# Side-chain edits in a nanobody against tetratricopeptide repeat protein 28

A helical surface that mixes leucine, valine, methionine and alanine with charged and polar residues poses a double problem: a binder must shield the nonpolar side chains from water without burying polar groups that lack a partner. Here that surface belongs to tetratricopeptide repeat protein 28 from Pleocyemata, possibly a single domain of it. All complexes described are computed models, and all outcomes are predictions rather than measurements.

Target sequence: MSSLRAISVAAVTPSRTGAADAVSYMQQDLAVAKSLGDIAGECRAHGNLGSAYFSKGNYKEALTSHRYQLVLAMKCKDTQAAASALTSLGKWTQ

Starting nanobody: QVKLEESGGGLVQAGGSLRLSCAASGRTLSNYLVGWFRQTPGKERELVAAIITSTGSTHYADSVKGRFTISRDNAKSTVYLQMNSLKPEDTAVYYCAAFVAETRRIYWGPGTQVTVSS

Here is the predicted structure of the unmutated complex.
């Protein structure tokens, strides 16, 4: 029986190389939103990318993503999304 | 470019009120996102309230809803934070920040201390 070594009980296909990471998945979401002209979806995708880049320690990319999120949130006049982007940027900029 | 200056901080007893002002000078810009942040000892900087100056639309952190009100006076290029029912937990340095769509930059004020005593 092939099982996960550390968790032993959950039946999971063993991970190999090439598994998609969160950034790759979210880049696909961004591409879909762009193809549909979905500005709100683009905004959300940039926010998700920023968080994912931050979790990986890619802070320059995270800042860039959250800046795009902020620009699109302002276009949509979405104050909650704008506040979320500003929160993320405020933690990283002085 | 854009310069921000906070005022109105100080010492107040719990249950009291303060009004913070964030005055912007430099370029006249039509569309700002202005946020008030606070930083308490030992904690990360947190967003307290934000306003889109062109629409007046606002956002508040859960910890201040119903007690704090953000507002703007576009003629004076000033954003206000009215802080009512203050608690010792509100003690912090308060910073205003403005996102200027034309430059795509965030500008920060130097901060103002708010101290709420029991």

Numbering runs sequentially along each chain and follows no antibody scheme. Each mutant is made from, and compared with, the best design so far, called the incumbent. Edits are always in the binder.

## Y32F, F99L and R104K

Predicted affinity is sharply down for Y32F/F99L/R104K. In the starting design, F99 in CDR3 lies against target L70, V71 and M74, R104 meets target V71, and Y32 in CDR1 only grazes target M74. The mutant has no reliable binding pose. Losing a broad aromatic face over nonpolar residues is a plausible cause, though the edits cannot be separated.

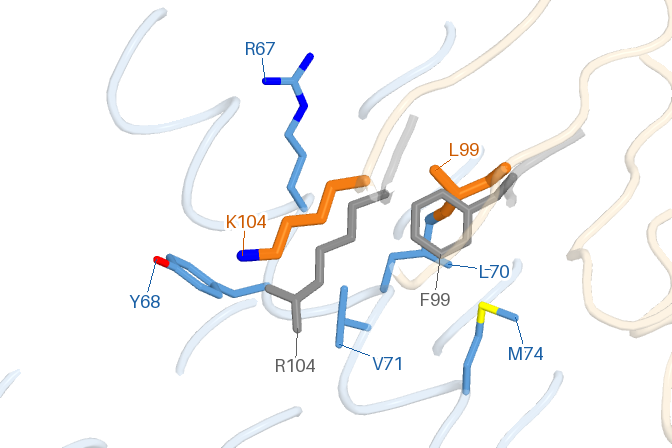
F99L and R104K near target R67, Y68, L70, V71 and M74, with old side chains gray, new ones orange and target residues blue. Each close-up shows one of several predicted models, with close polar atoms joined by dashes; some don't hold up in repeat predictions, and the text doesn't count them.

## L33W, F99A and R104I

The L33W/F99A/R104I mutant's predicted affinity decreases greatly, and the model cannot place it with confidence. L33 in CDR1 normally sits among target L70, M74, A82 and L86. Tryptophan may overfill that space, while alanine at 99 removes the ring from the adjacent patch. Isoleucine's effect near target V71 is unknown.

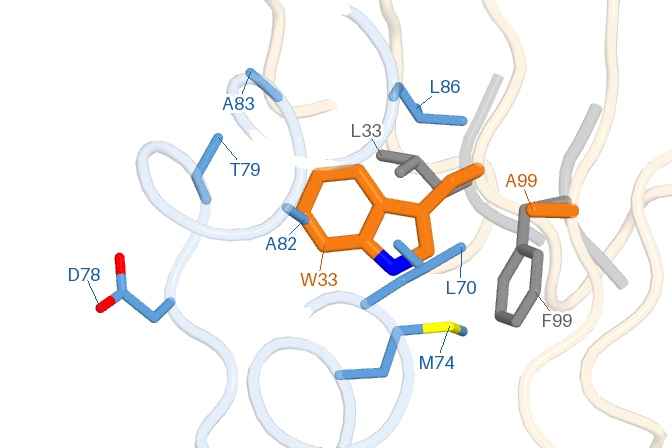
L33W and F99A near target L70, M74, A82 and L86.

## L33Y and G35I

L33Y/G35I is predicted to be a much weaker binder than the incumbent, again without a dependable pose. G35 in CDR1 lies at the margin of target L86, which L33 also contacts. A branched side chain in place of glycine could crowd this junction, and tyrosine brings a hydroxyl into nonpolar surroundings.

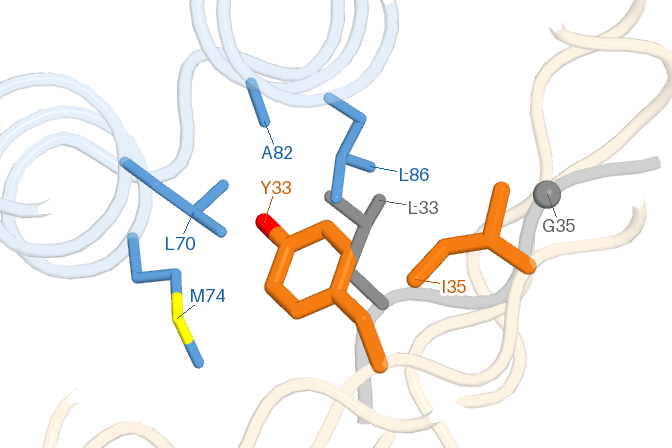
L33Y and G35I near target L70, M74, A82 and L86.

## I52Q and R104N

The I52Q/R104N mutant is a better binder in the model and becomes the incumbent. I52 in CDR2 rests against target M74, K77 and T79; glutamine keeps the M74 contact and hydrogen-bonds to T79. Binder S57 also gains a hydrogen bond to target T79, while H59 and the backbone of T58 bond to target Q80. N104 scarcely reaches target V71, so the gain more likely comes from CDR2 matching this polar edge.

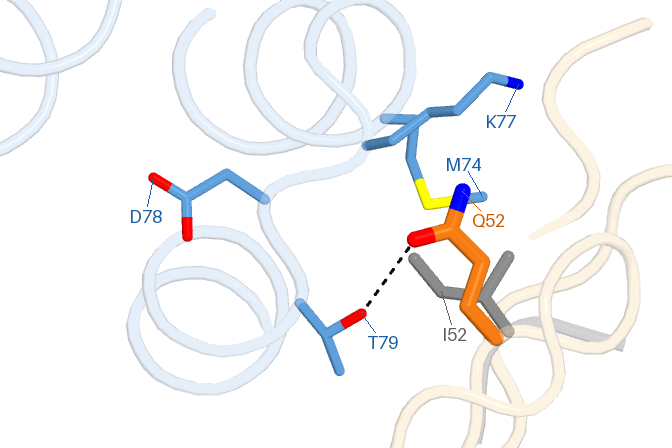
I52Q near target M74, K77, D78 and T79.

## A50T, Q52R and F99E

The A50T/Q52R/F99E mutant probably binds far less strongly, and no credible pose emerges. Glutamate puts a charge where F99 covers target L70 and M74, and burying it should be costly. Arginine replaces the glutamine bonded to target T79, near the like-charged target K77, while threonine adds bulk in CDR2 beside target A83.

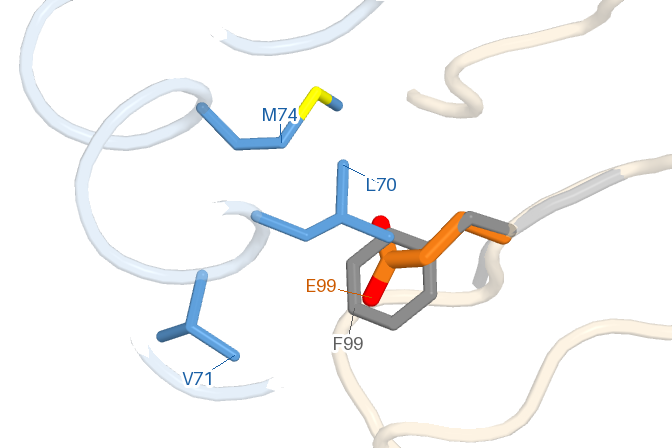
F99E, laid onto the incumbent's pose, near target L70, V71 and M74.

## L33F and N104R

Predicted affinity is up for L33F/N104R, which becomes the incumbent. F33 keeps leucine's contacts with target M74, A82 and L86 and extends to L70, T79 and A83, suggesting a fuller fit. The restored R104 lies along target R67, Y68 and V71, hydrogen-bonding to Y68 and, through backbone, to R67. Binder F99 gains target L89, and A101 gains target M74. Either edit could drive the improvement, which comes despite the loss of hydrogen bonds from Q52, S57 and T58.

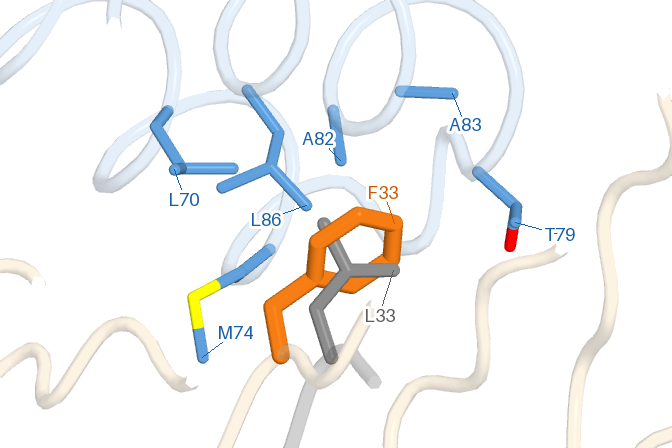
L33F among target L70, M74, T79, A82, A83 and L86.

## F33Y, A101T and I106V

The F33Y/A101T/I106V mutant's computed affinity decreases. Y33 loses target T79 but hydrogen-bonds to the backbone of target A83. In CDR3, T101 keeps alanine's contact with target M74, and V106 meets target L89 as well as L86. Framework W108 gains a hydrogen bond to the target T93 backbone. These contacts do not explain the decline, although desolvating the added hydroxyls may contribute.

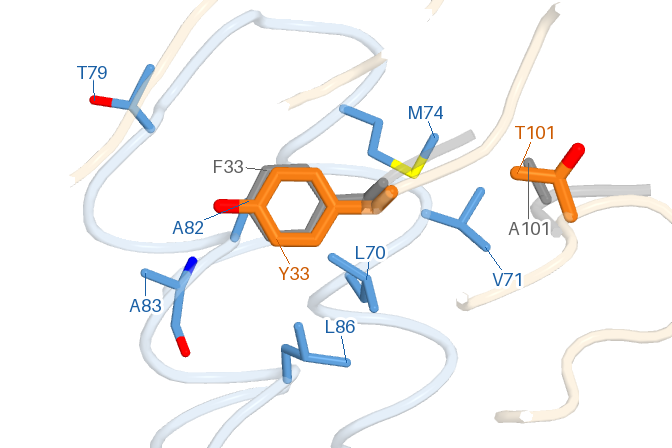
F33Y and A101T near target L70, V71, M74, T79, A83 and L86.

## T58S and F99L

As a variant of the incumbent, T58S/F99L is a far weaker predicted binder, with no trustworthy pose. T58 in CDR2 only skims target T79, whereas F99 now spans target R67, L70, V71, M74 and L89. With so mild an accompanying edit, suspicion falls on leucine, which is nonpolar but lacks the ring's flat reach.

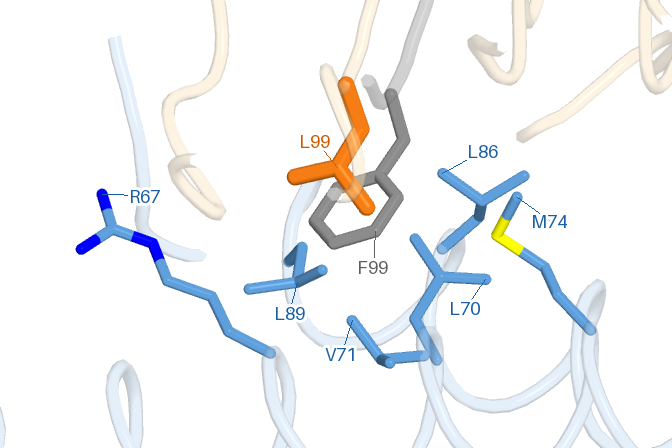
F99L near target R67, L70, V71, M74, L86 and L89.

## G35A and H59M

The G35A/H59M mutant is a much worse binder in the model. M59 extends histidine's contact with target A83 to T79 and A82, and framework E44 reaches target K91. A35, like glycine, just brushes target L86. Binder F33, however, loses target L70, T79 and A83, so either larger side chain may be displacing the ring.

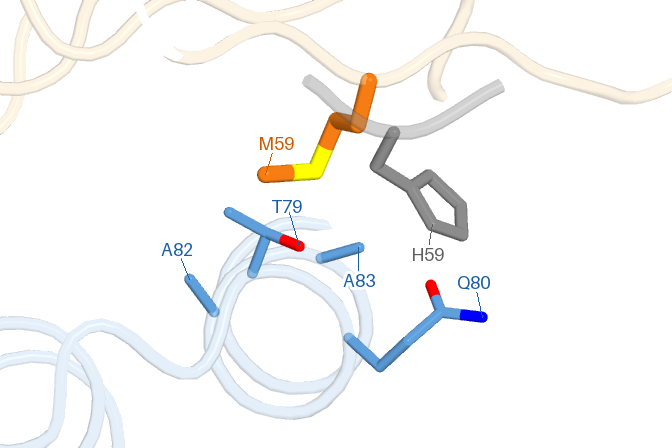
H59M near target T79, Q80, A82 and A83.

## G35S and A101L

The G35S/A101L mutant probably binds far less strongly. L101 adds target V71 to alanine's M74 contact, while S35 remains marginal to target L86. Binder F33 loses target L70 and F99 loses target L89. One reading is that even a small side chain at 35 disturbs the seating of both rings, but leucine may share responsibility.

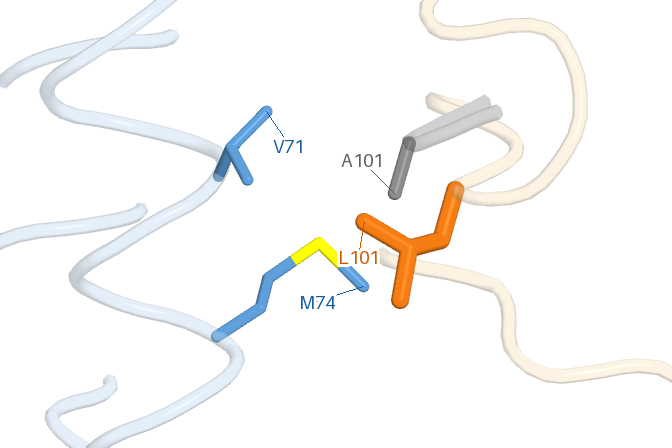
A101L near target V71 and M74.

## F33I and R104P

Predicted affinity is steeply down for F33I/R104P. I33 retains target M74, A82 and L86 but no longer reaches L70, T79 or A83. P104 keeps only the backbone hydrogen bond to target R67. Binder F37, Q52 and F99 lose target T87, M74 and L89, respectively. The thinner nonpolar coverage apparently outweighs a regained bond from Q52 to target T79 and a contact from E44 to target K91.

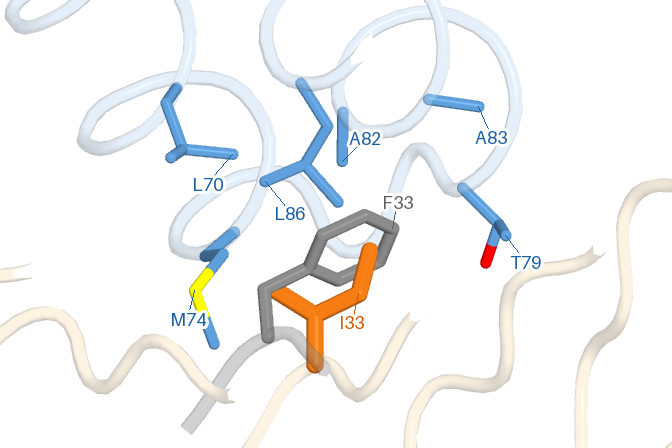
F33I among target L70, M74, T79, A82, A83 and L86.

## V34N and H59L

The V34N/H59L mutant's modeled affinity decreases greatly. L59, like methionine, spreads over target T79, A82 and A83, and F33 again loses T79 and A83, suggesting competition for that surface. N34 loses valine's faint contact with target L86 and may unsettle the fold, since this position usually faces inward. Framework L47 gains target L86, but F37 loses target T87.

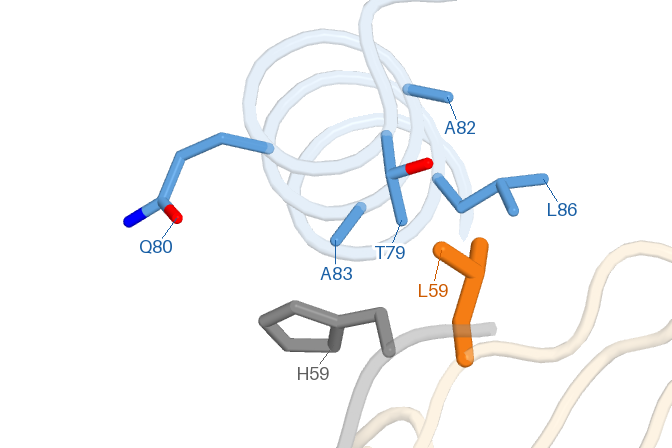
H59L near target T79, Q80, A82, A83 and L86.

## F33Y and T55Y

F33Y/T55Y is predicted to be about as effective as the incumbent, which is retained. Y33 holds target L70, M74, A82 and L86 but gives up T79 and A83. In CDR2, Y55 leans against target K77, which threonine only grazes. Binder F37, Q52 and I106 also lose contacts, so gains and losses may cancel. Tyrosine at 33 can evidently be accommodated, which casts more suspicion on G35I in the earlier L33Y mutant.

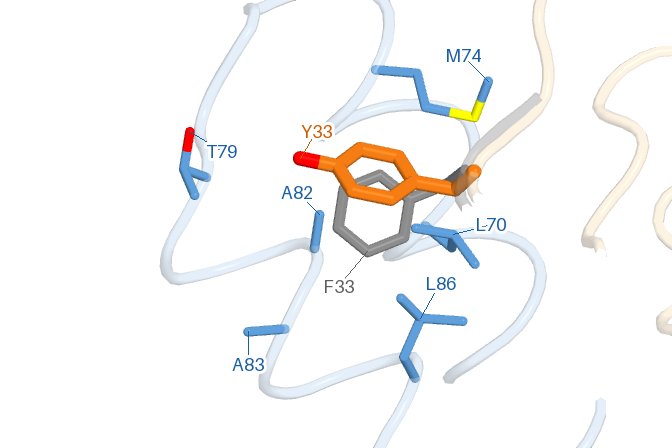
F33Y among target L70, M74, T79, A82, A83 and L86.

## A101Y, R104A and I106L

The A101Y/R104A/I106L mutant is a better predicted binder and becomes the incumbent. Y101 extends alanine's M74 contact to target V71 and K75, offering a ring to nonpolar side chains and the lysine's aliphatic stem. A104 gives up arginine's hydrogen bonds and only brushes target R67 and V71, while L106 loosens the contact with target L86. Tyrosine is the likeliest source of the gain, although it is not tested alone.

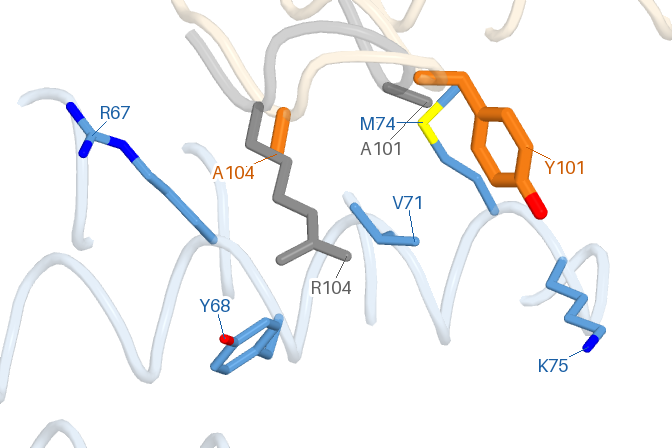
A101Y and R104A near target R67, Y68, V71, M74 and K75.

## S57Q, F99I and Y101W

The S57Q/F99I/Y101W mutant probably binds far less strongly and yields no convincing pose. Branched isoleucine is unlikely to reproduce the span of F99 from target R67 to L89. Tryptophan enlarges the ring beside target V71, M74 and K75, and glutamine lengthens the residue against target T79; either could add crowding.

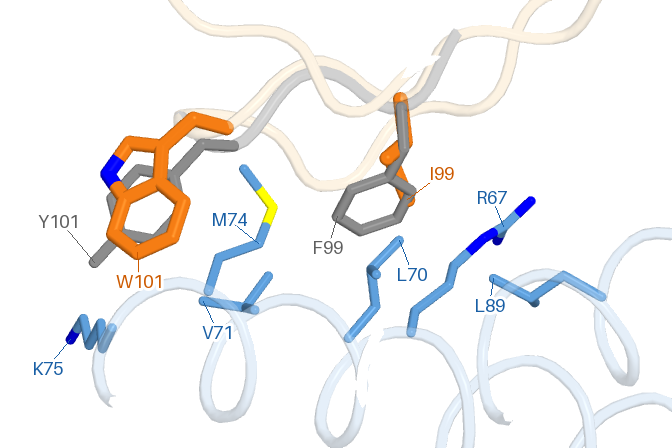
F99I and Y101W near target R67, L70, V71, M74, K75 and L89.

## G35R, S57R and F99Y

Predicted affinity is far down for G35R/S57R/F99Y, whose pose is unresolved. Arginine introduces bulk and charge beside target L86 at position 35 and beside target T79 at position 57. Y99 preserves the ring but adds a hydroxyl near target L70 and V71. With such drastic companions, its own effect cannot be judged.

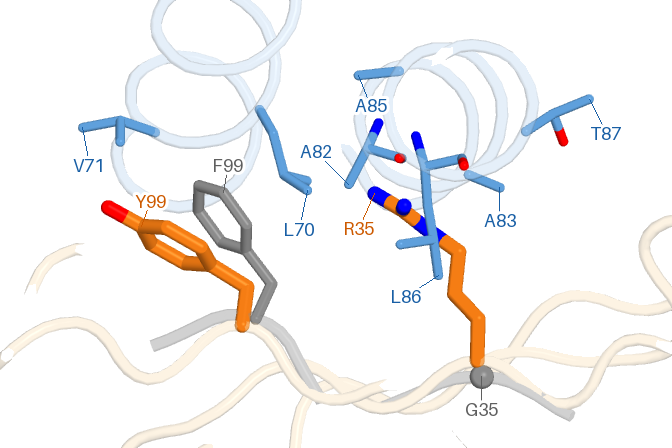
F99Y and G35R, laid onto the incumbent's pose, near target L70, V71, A82, A83 and L86.

## The resulting design

The best design carries L33F, I52Q, A101Y, R104A and I106L. It is predicted to bind far better than the start, with a confidently modeled interface.

Final nanobody: QVKLEESGGGLVQAGGSLRLSCAASGRTLSNYFVGWFRQTPGKERELVAAIQTSTGSTHYADSVKGRFTISRDNAKSTVYLQMNSLKPEDTAVYYCAAFVYETARLYWGPGTQVTVSS

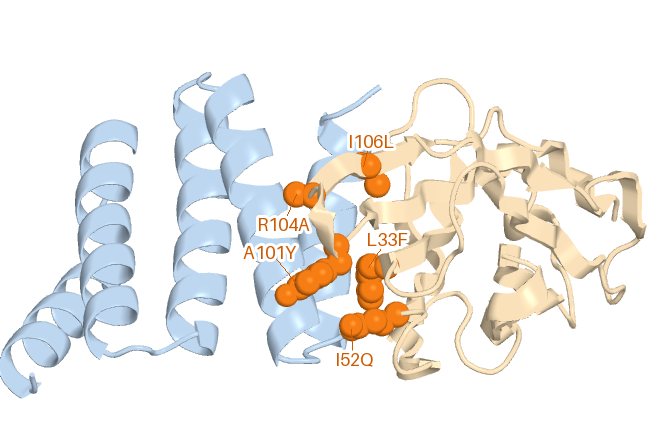
The final complex, with the target pale blue, the binder pale orange and side chains that differ from the start as orange spheres.

## What the predictions favor

The predictions favor aromatic coverage of target L70, V71, M74, A82, A83, L86 and L89. Binder F33 and F99 supply it, with Y101 extending toward target K75. Framework F37 covers target L86, T87 and G90, supported by L47 at target A83 and W108 at target G90.

At the rim, polar side chains suit the modeled complex. Binder Q52 hydrogen-bonds to the target M74 backbone, T55 and S57 meet target K77 and T79, E44 forms a salt bridge with target K91, and R45 hydrogen-bonds to target Q94. Position 104 does not need arginine once Y101 and L106 are present.

The predictions disfavor replacing F99, adding any side chain at G35, or exchanging H59 for methionine or leucine: every such mutant fares far worse, though always alongside other edits. At 33, phenylalanine is preferred, tyrosine is tolerated in one context, and isoleucine and tryptophan appear only in much weaker predicted binders. Above all, the models argue against adding peripheral contacts at the expense of the central rings.